Tuning a minibinder against an L,D-transpeptidase-like protein

The starting design is a 70-residue, three-helix minibinder that lays its first two helices across strands and loops of an L,D-transpeptidase-like protein from Pseudomonadota. Every structure and outcome here is a computational prediction, and none comes from an assay.

Target sequence: MAKRIVVSLKDQQLVAYEGTKKAFTFDCMTGDADHPTDKGVFYIIWKSKNHVSKAYGVKMHFALFFTTDGKAIHQYHAPGFHVTRSLKKNASDWFGSHGCVRLQEEDAKRIYKWAQVKTSVTVI

Starting binder: DDEFDKEMFEMIKSFFEMMKEEVKSGEMSIEEFAESFAENREDFKEDFEDDPELYEEIIKAMKELLKELQ

The predicted pose of the binder on its target:
Amino acid sequence: MAKRIVVSLKDQQLVAYEGTKKAFTFDCMTGDADHPTDKGVFYIIWKSKNHVSKAYGVKMHFALFFTTDGKAIHQYHAPGFHVTRSLKKNASDWFGSHGCVRLQEEDAKRIYKWAQVKTSVTVI
Amino acid sequence: DDEFDKEMFEMIKSFFEMMKEEVKSGEMSIEEFAESFAENREDFKEDFEDDPELYEEIIKAMKELLKELQ
């Protein structure tokens, strides 16, 4: 079964498919207007359980990288951070504005275990 | 398909160059890079079962990168 991920910028939602069957539907938070999450078709090229950027002071857990410049689907680990579609503000640090797709911890763990290198990521 | 796998390998190499620059600038530790390498090696083996030569090229590229960073 072909694995594919669809990220809806409008809905702030990530849906994982196996063929035509929905495996997961998660709320997510994408990039802001200054550093948007680009629309298009991408592929997971690298996976990392732990990635720390000292320059931005950000930990990315369960990261699924889908661009060569380091954009990823990941768990954003910050105290009190909570992903909601209706309450989202520019609460992200500098790194959060770089076009990543951020998930709650449990969702990030699930998609990370499920996804493989070459899994498609379509941003609409 | 062979062209898709070649494109994937080129993207992965480009990503490695970005990670190399992060390590050189101090933005990422060598230990974090080595952990990421170990985690992906098992996944790559399964992901590229049909193309063991591509898998070996990826592994060789990662090992050379680790040597360069030492």

On the binder's first helix, Phe4 and Met8 rest against the target's Tyr43 and Lys118, while Phe15 meets Ile45, Trp46, Phe65 and Thr68. The second helix runs past target Trp46, Lys47 and Val117. Mutations are always in the binder, and each mutant is built on and compared with the best design so far, called the reference.

Is M8W/F15I/M18N/E39W a better binder? Met8 and Phe15 share target Ile45, Met18 grazes the target around Asp69, and Glu39 lies against Lys49. No, it is predicted to be far poorer, and it cannot be placed reliably on the target. Reshaping two neighbors of Ile45 may spoil the fit, but no single mutation can be blamed.

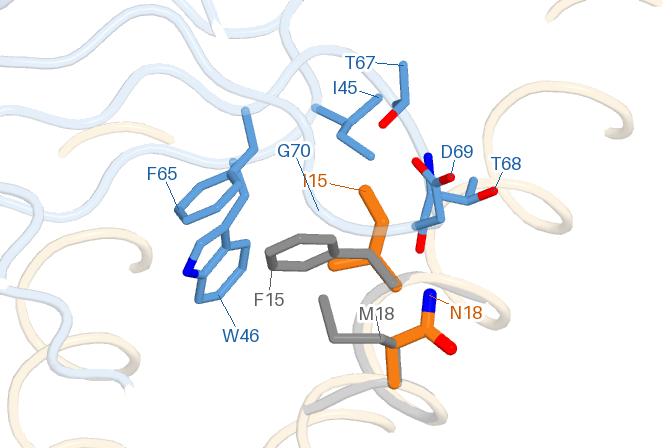
F15I and M18N laid onto the earlier pose near target Ile45, Trp46, Phe65 and Asp69, with old side chains gray, new ones orange and target residues blue. Throughout, dashed lines are the polar contacts of just the one model drawn; only those that persist from model to model count as bonds in the text.

Does S36E strengthen binding? Ser36, on the second helix, touches target Trp46 and hydrogen-bonds to it. Yes, predicted binding strengthens, and S36E joins the reference. Glu36 keeps that bond, adds one to target His51 and contacts Ser48, probably because the longer side chain can reach more hydrogen-bond donors. Elsewhere, binder Phe37 gains contact with Trp46, while binder Asp43 loses its salt bridge to Lys47.

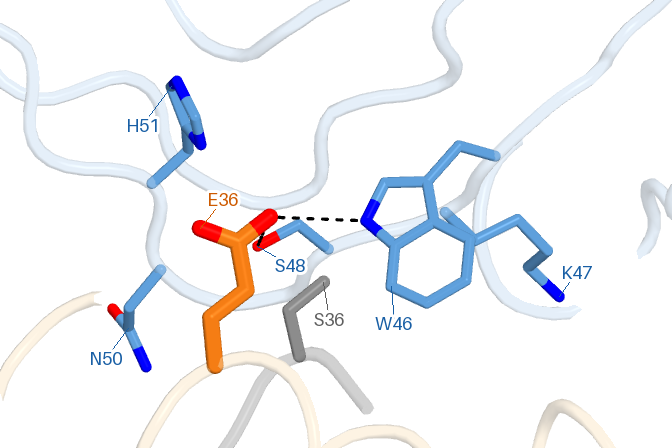
S36E beside target Trp46, Ser48 and His51.

Does F16S/E32T/N40D/D47E represent an improvement? Phe16 touches target Trp46, Glu32 touches Val52, Asn40 now only brushes Lys47, and Asp47 hydrogen-bonds to the Val117 backbone. No, the prediction is a large regression, with no dependable binding geometry. Taking an aromatic neighbor from Trp46 is one plausible cause among the four changes.

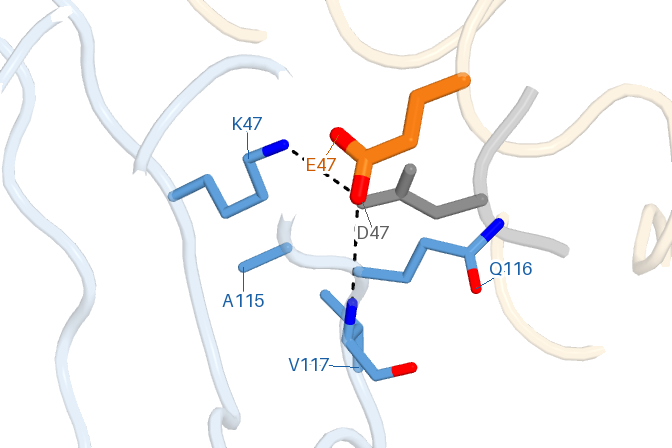
D47E near target Lys47, Gln116 and Val117.

Is F4E/F15W deleterious? Phe4 lies against target Tyr43 and Lys118, and Phe15 covers the patch around Ile45 and Phe65. Yes, it is predicted to be severely so, and no clear complex emerges. A charge replaces one ring while the other ring grows, and either could disturb the packing.

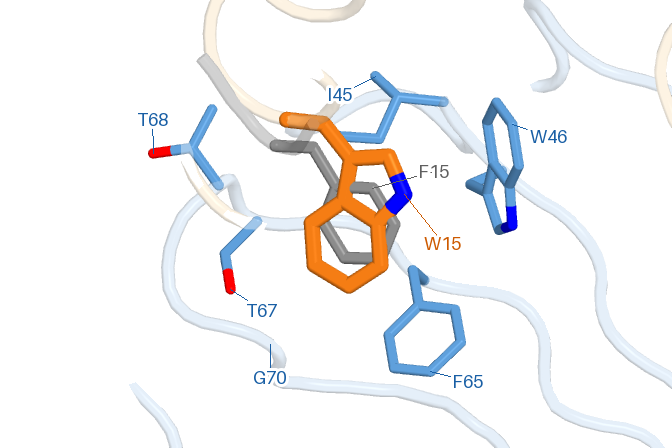
F15W among target Ile45, Trp46, Phe65 and Thr68.

What does E36K/N40Q do to target engagement? Glu36 hydrogen-bonds to target Trp46 and His51, while Asn40 skims Lys47. Predicted engagement is far weaker, and the binder's placement becomes uncertain. Lysine's side chain cannot accept hydrogen bonds and may be repelled by the target's nearby lysines, though N40Q could contribute too.

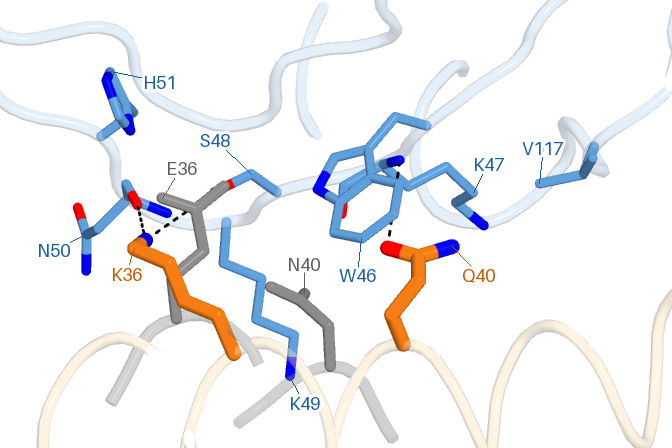
E36K and N40Q near target Trp46, Lys47, Lys49 and His51.

Does D5H/F15S make a better binder? Asp5 forms a salt bridge with target Lys118, and Phe15 sits on the largely nonpolar patch around Ile45. No, it is computed to be much poorer, with no trustworthy arrangement on the target. Losing the charge pair, the ring's buried surface or both could explain this.

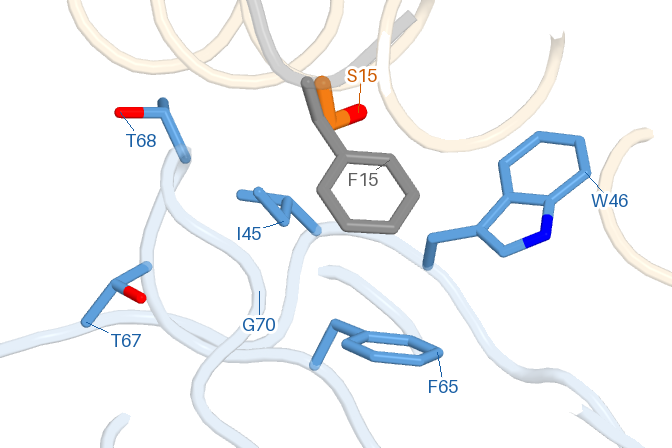
F15S facing target Ile45, Trp46, Phe65 and Thr68.

Does E7M strengthen binding? Glu7, on the first helix, has no lasting contact with the target. No, predicted binding stays about the same, and the mutation is not kept. Met7 and binder Met11 both reach target Tyr43, but this extra contact apparently adds little.

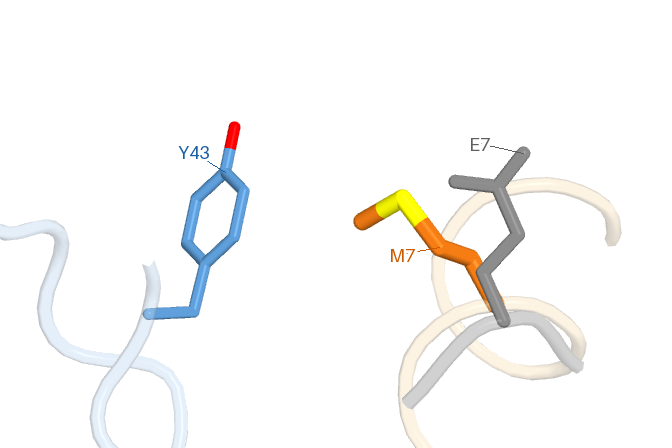
E7M next to target Tyr43.

Is F4Y/E27M/E36L/E39D an improvement? Phe4 meets target Tyr43 and Lys118, and the binder's loop residue Glu27 makes a backbone hydrogen bond with Lys54. Glu36 bonds to target Trp46 and His51, and Glu39 grazes Asn50. No, it is a large predicted regression, too uncertain in position for contacts to be read. Leucine cannot make Glu36's side-chain hydrogen bonds, which may be part of the cost.

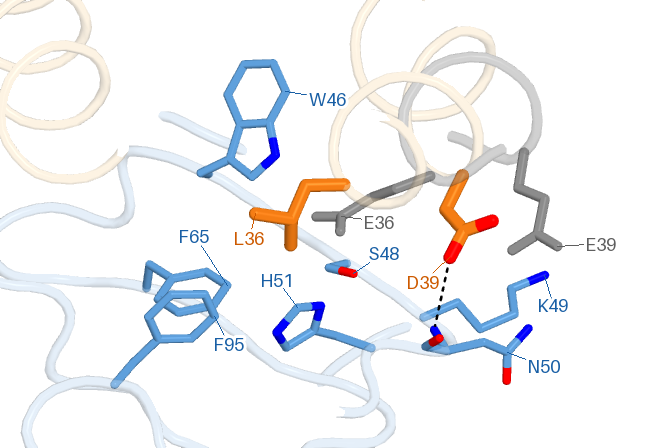
E36L and E39D near target Trp46, Ser48, Asn50 and His51.

Is M19Q deleterious? Met19, on the first helix, lightly touches target Trp46 and His51. Yes, modelled binding weakens. Gln19 only brushes His51, and Trp46 loses both its hydrogen bond with binder Glu36 and its contact with binder Phe37. The nonpolar methionine may help hold these neighbors in place, so a residue with little direct contact can still matter.

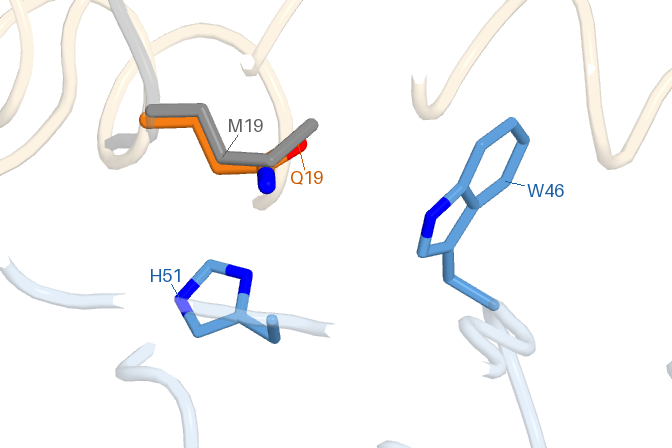
M19Q beside target Trp46 and His51.

What is the consequence of F15W alone? Phe15 contacts target Ile45, Trp46, Phe65 and Thr68. The prediction is weaker engagement. Trp15 keeps those partners and adds Gly70, but binder Glu27 loses its backbone bond to Lys54, and binder Glu36 no longer rests against His51. The larger ring may nudge the binder out of its fit elsewhere.

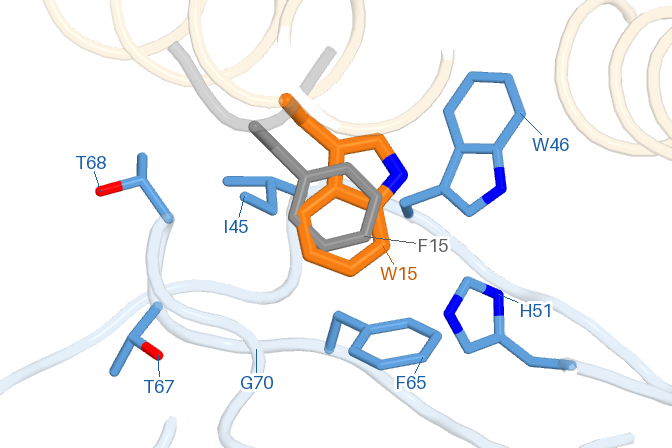
F15W with target Ile45, Trp46, His51, Phe65 and Gly70.

Is E32G/E36N a better binder than the reference? Glu32 leans on target Val52, and Glu36 bridges Trp46 and His51. No, it is predicted to be poorer. Gly32 has no stable contact, and Asn36 bonds to Trp46 and Ser48 but misses His51. Binder Glu27's backbone bond and Phe37's contact with Trp46 also go. Asparagine may be too short, and glycine may loosen the helix.

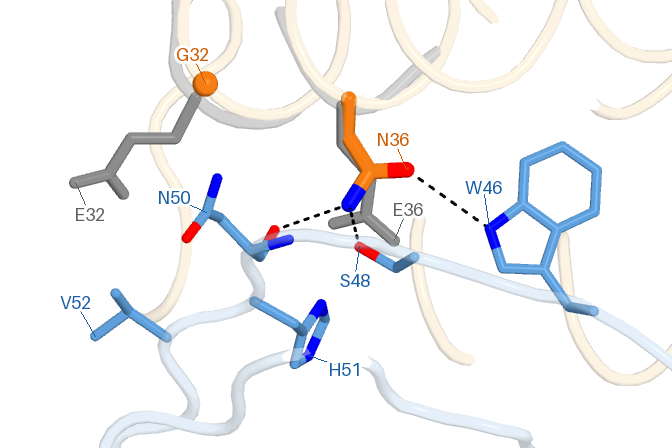
E36N and E32G near target Trp46, Ser48, His51 and Val52.

Does F4I/F37Q strengthen binding? Phe4 lies against target Tyr43 and Lys118, and Phe37 against Trp46. No, computed binding gets weaker. Ile4 hardly reaches Tyr43, while Gln37 still touches Trp46. Binder Glu36 loses its bond to Trp46, and binder Phe44 leaves Val117. A smaller side chain at one site or a more polar one at the other could be responsible.

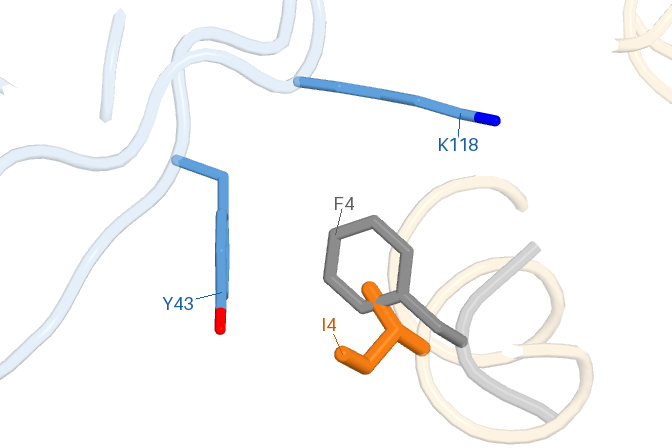
F4I beside target Tyr43 and Lys118.

Does F44Y/D47A improve binding? On the second helix, Phe44 touches target Trp46 and Val117, while Asp47 contacts Gln116 and bonds to the Val117 backbone. Yes, it is a predicted improvement, and both mutations enter the reference. Tyr44 keeps the ring contacts and adds a hydrogen bond to the target's Ile45 backbone, presumably through its hydroxyl. Ala47 nestles against target Val117 and Lys118, bonding to the latter through its own backbone. Binder Met19 and Glu22 engage His51 and Phe33 reaches Trp46, while Met8 and Met11 leave Ile45. A closer-seated helix might explain the gain, but neither mutation is tested alone.

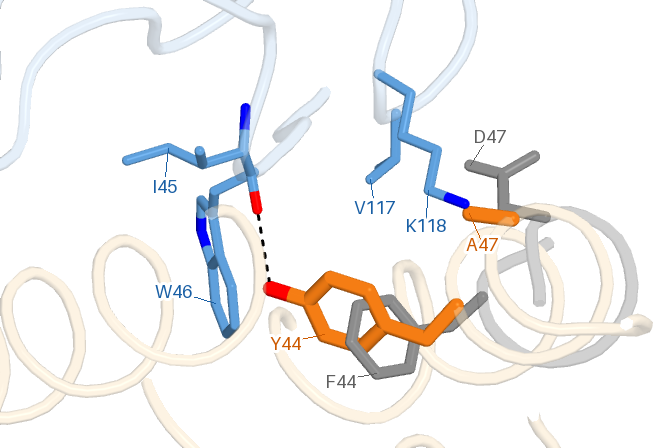
D47A and F44Y near target Ile45, Trp46, Val117 and Lys118, with the old binder laid onto the new pose.

Is M11L deleterious? Met11, on the first helix, now rests on target Thr68. No, it is predicted to be neutral, and the reference stays as it is. Leu11 makes the same contact, suggesting that either nonpolar side chain serves.

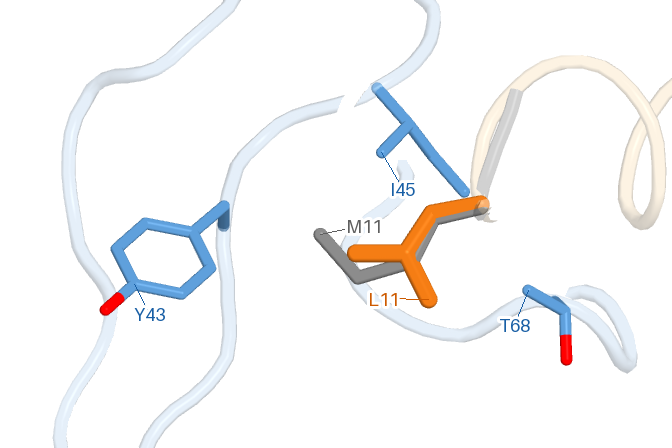
M11L near target Tyr43, Ile45 and Thr68.

How does F15L/E36P/E39D/N40E affect engagement? Phe15 covers the target's Ile45 patch, Glu36 now bonds to Trp46, Ser48 and His51, Glu39 skims the region around Lys49, and Asn40 bonds to the Lys47 backbone. Engagement is expected to be far weaker. Leu15 keeps the same partners, Asp39 grazes Lys49, and Glu40 bonds to target Tyr112 instead. Pro36 makes none of the glutamate's hydrogen bonds, and binder Tyr44 loses its bond to Ile45. Proline may also distort the helix, though its effect is not isolated.

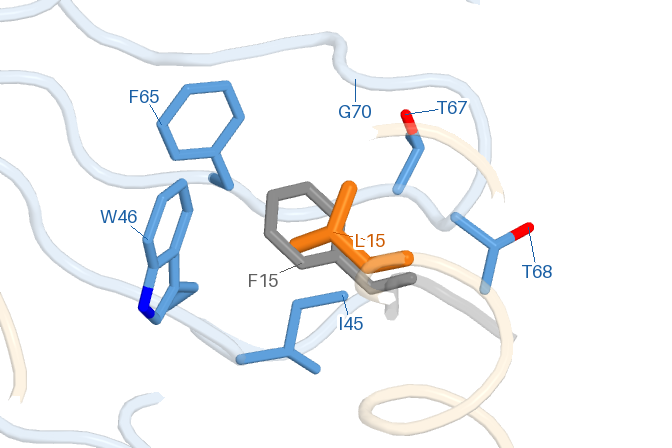
F15L among target Ile45, Trp46, Phe65 and Thr68.

Is M11L/E17Q/M18F/F37M a better binder? Met11 touches target Thr68, Glu17 has no regular partner, Met18 meets Asp69, and Phe37 meets Trp46. Yes, it is predicted to be better, and it becomes the reference. Leu11 and Met37 keep the old contacts, Gln17 stays free, and Phe18 spreads across Asp69 and Gly70. Binder Glu27 gains a bond to Ser53 and Glu39 settles against Lys49, while Glu22 loses its bond to His51. A flat ring may suit the backbone around Gly70, but only M11L has been tried alone, so the credit remains unassigned.

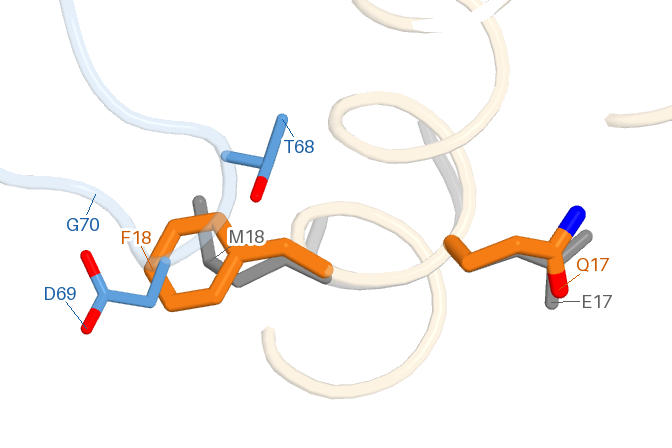
M18F and E17Q near target Thr68, Asp69 and Gly70.

That mutant is the best design overall. It carries M11L/E17Q/M18F/S36E/F37M/F44Y/D47A, has a confidently modelled interface, and is predicted to bind far better than the start.

Final binder: DDEFDKEMFELIKSFFQFMKEEVKSGEMSIEEFAEEMAENREDYKEAFEDDPELYEEIIKAMKELLKELQ

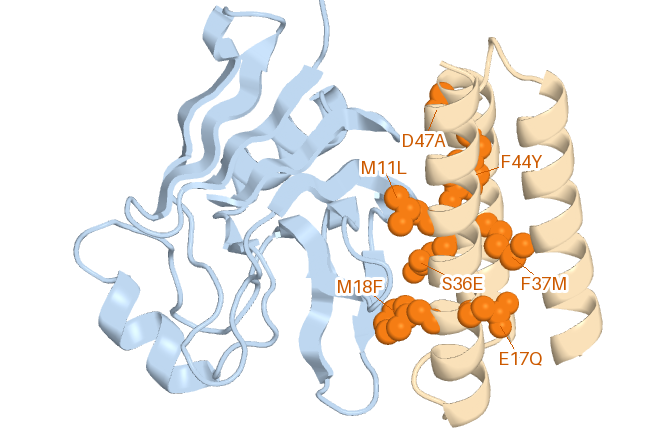
The final complex, with the target pale blue, the binder pale orange and side chains that differ from the start as orange spheres.

The predictions favor a binder that surrounds target Trp46 with nonpolar and aromatic side chains, here Phe15, Phe16, Met19, Phe33, Met37 and Tyr44. Binder position 15 does best with phenylalanine, which also covers target Ile45, Phe65 and Thr68. On the flanks, the best design keeps Phe4 against target Tyr43 and Lys118, pairs Asp5 with that lysine, and lays Phe18 over Asp69 and Gly70. Position 11 accepts methionine or leucine.

They also favor well-placed hydrogen bonds around this core. The clearest case is glutamate at binder position 36, an acceptor long enough to link target Trp46, Ser48 and His51. Tyrosine at 44 and alanine at 47 are favored as a pair, bonding to the target's Ile45 backbone and Lys118.

The predictions argue most directly against tryptophan at binder position 15 and glutamine at 19. Every mutant that replaces Phe4 or Glu36, or shrinks Phe15, also fares worse, although always alongside other mutations. Extra contact is worth seeking only where it preserves the packing and hydrogen bonds around the target's Trp46.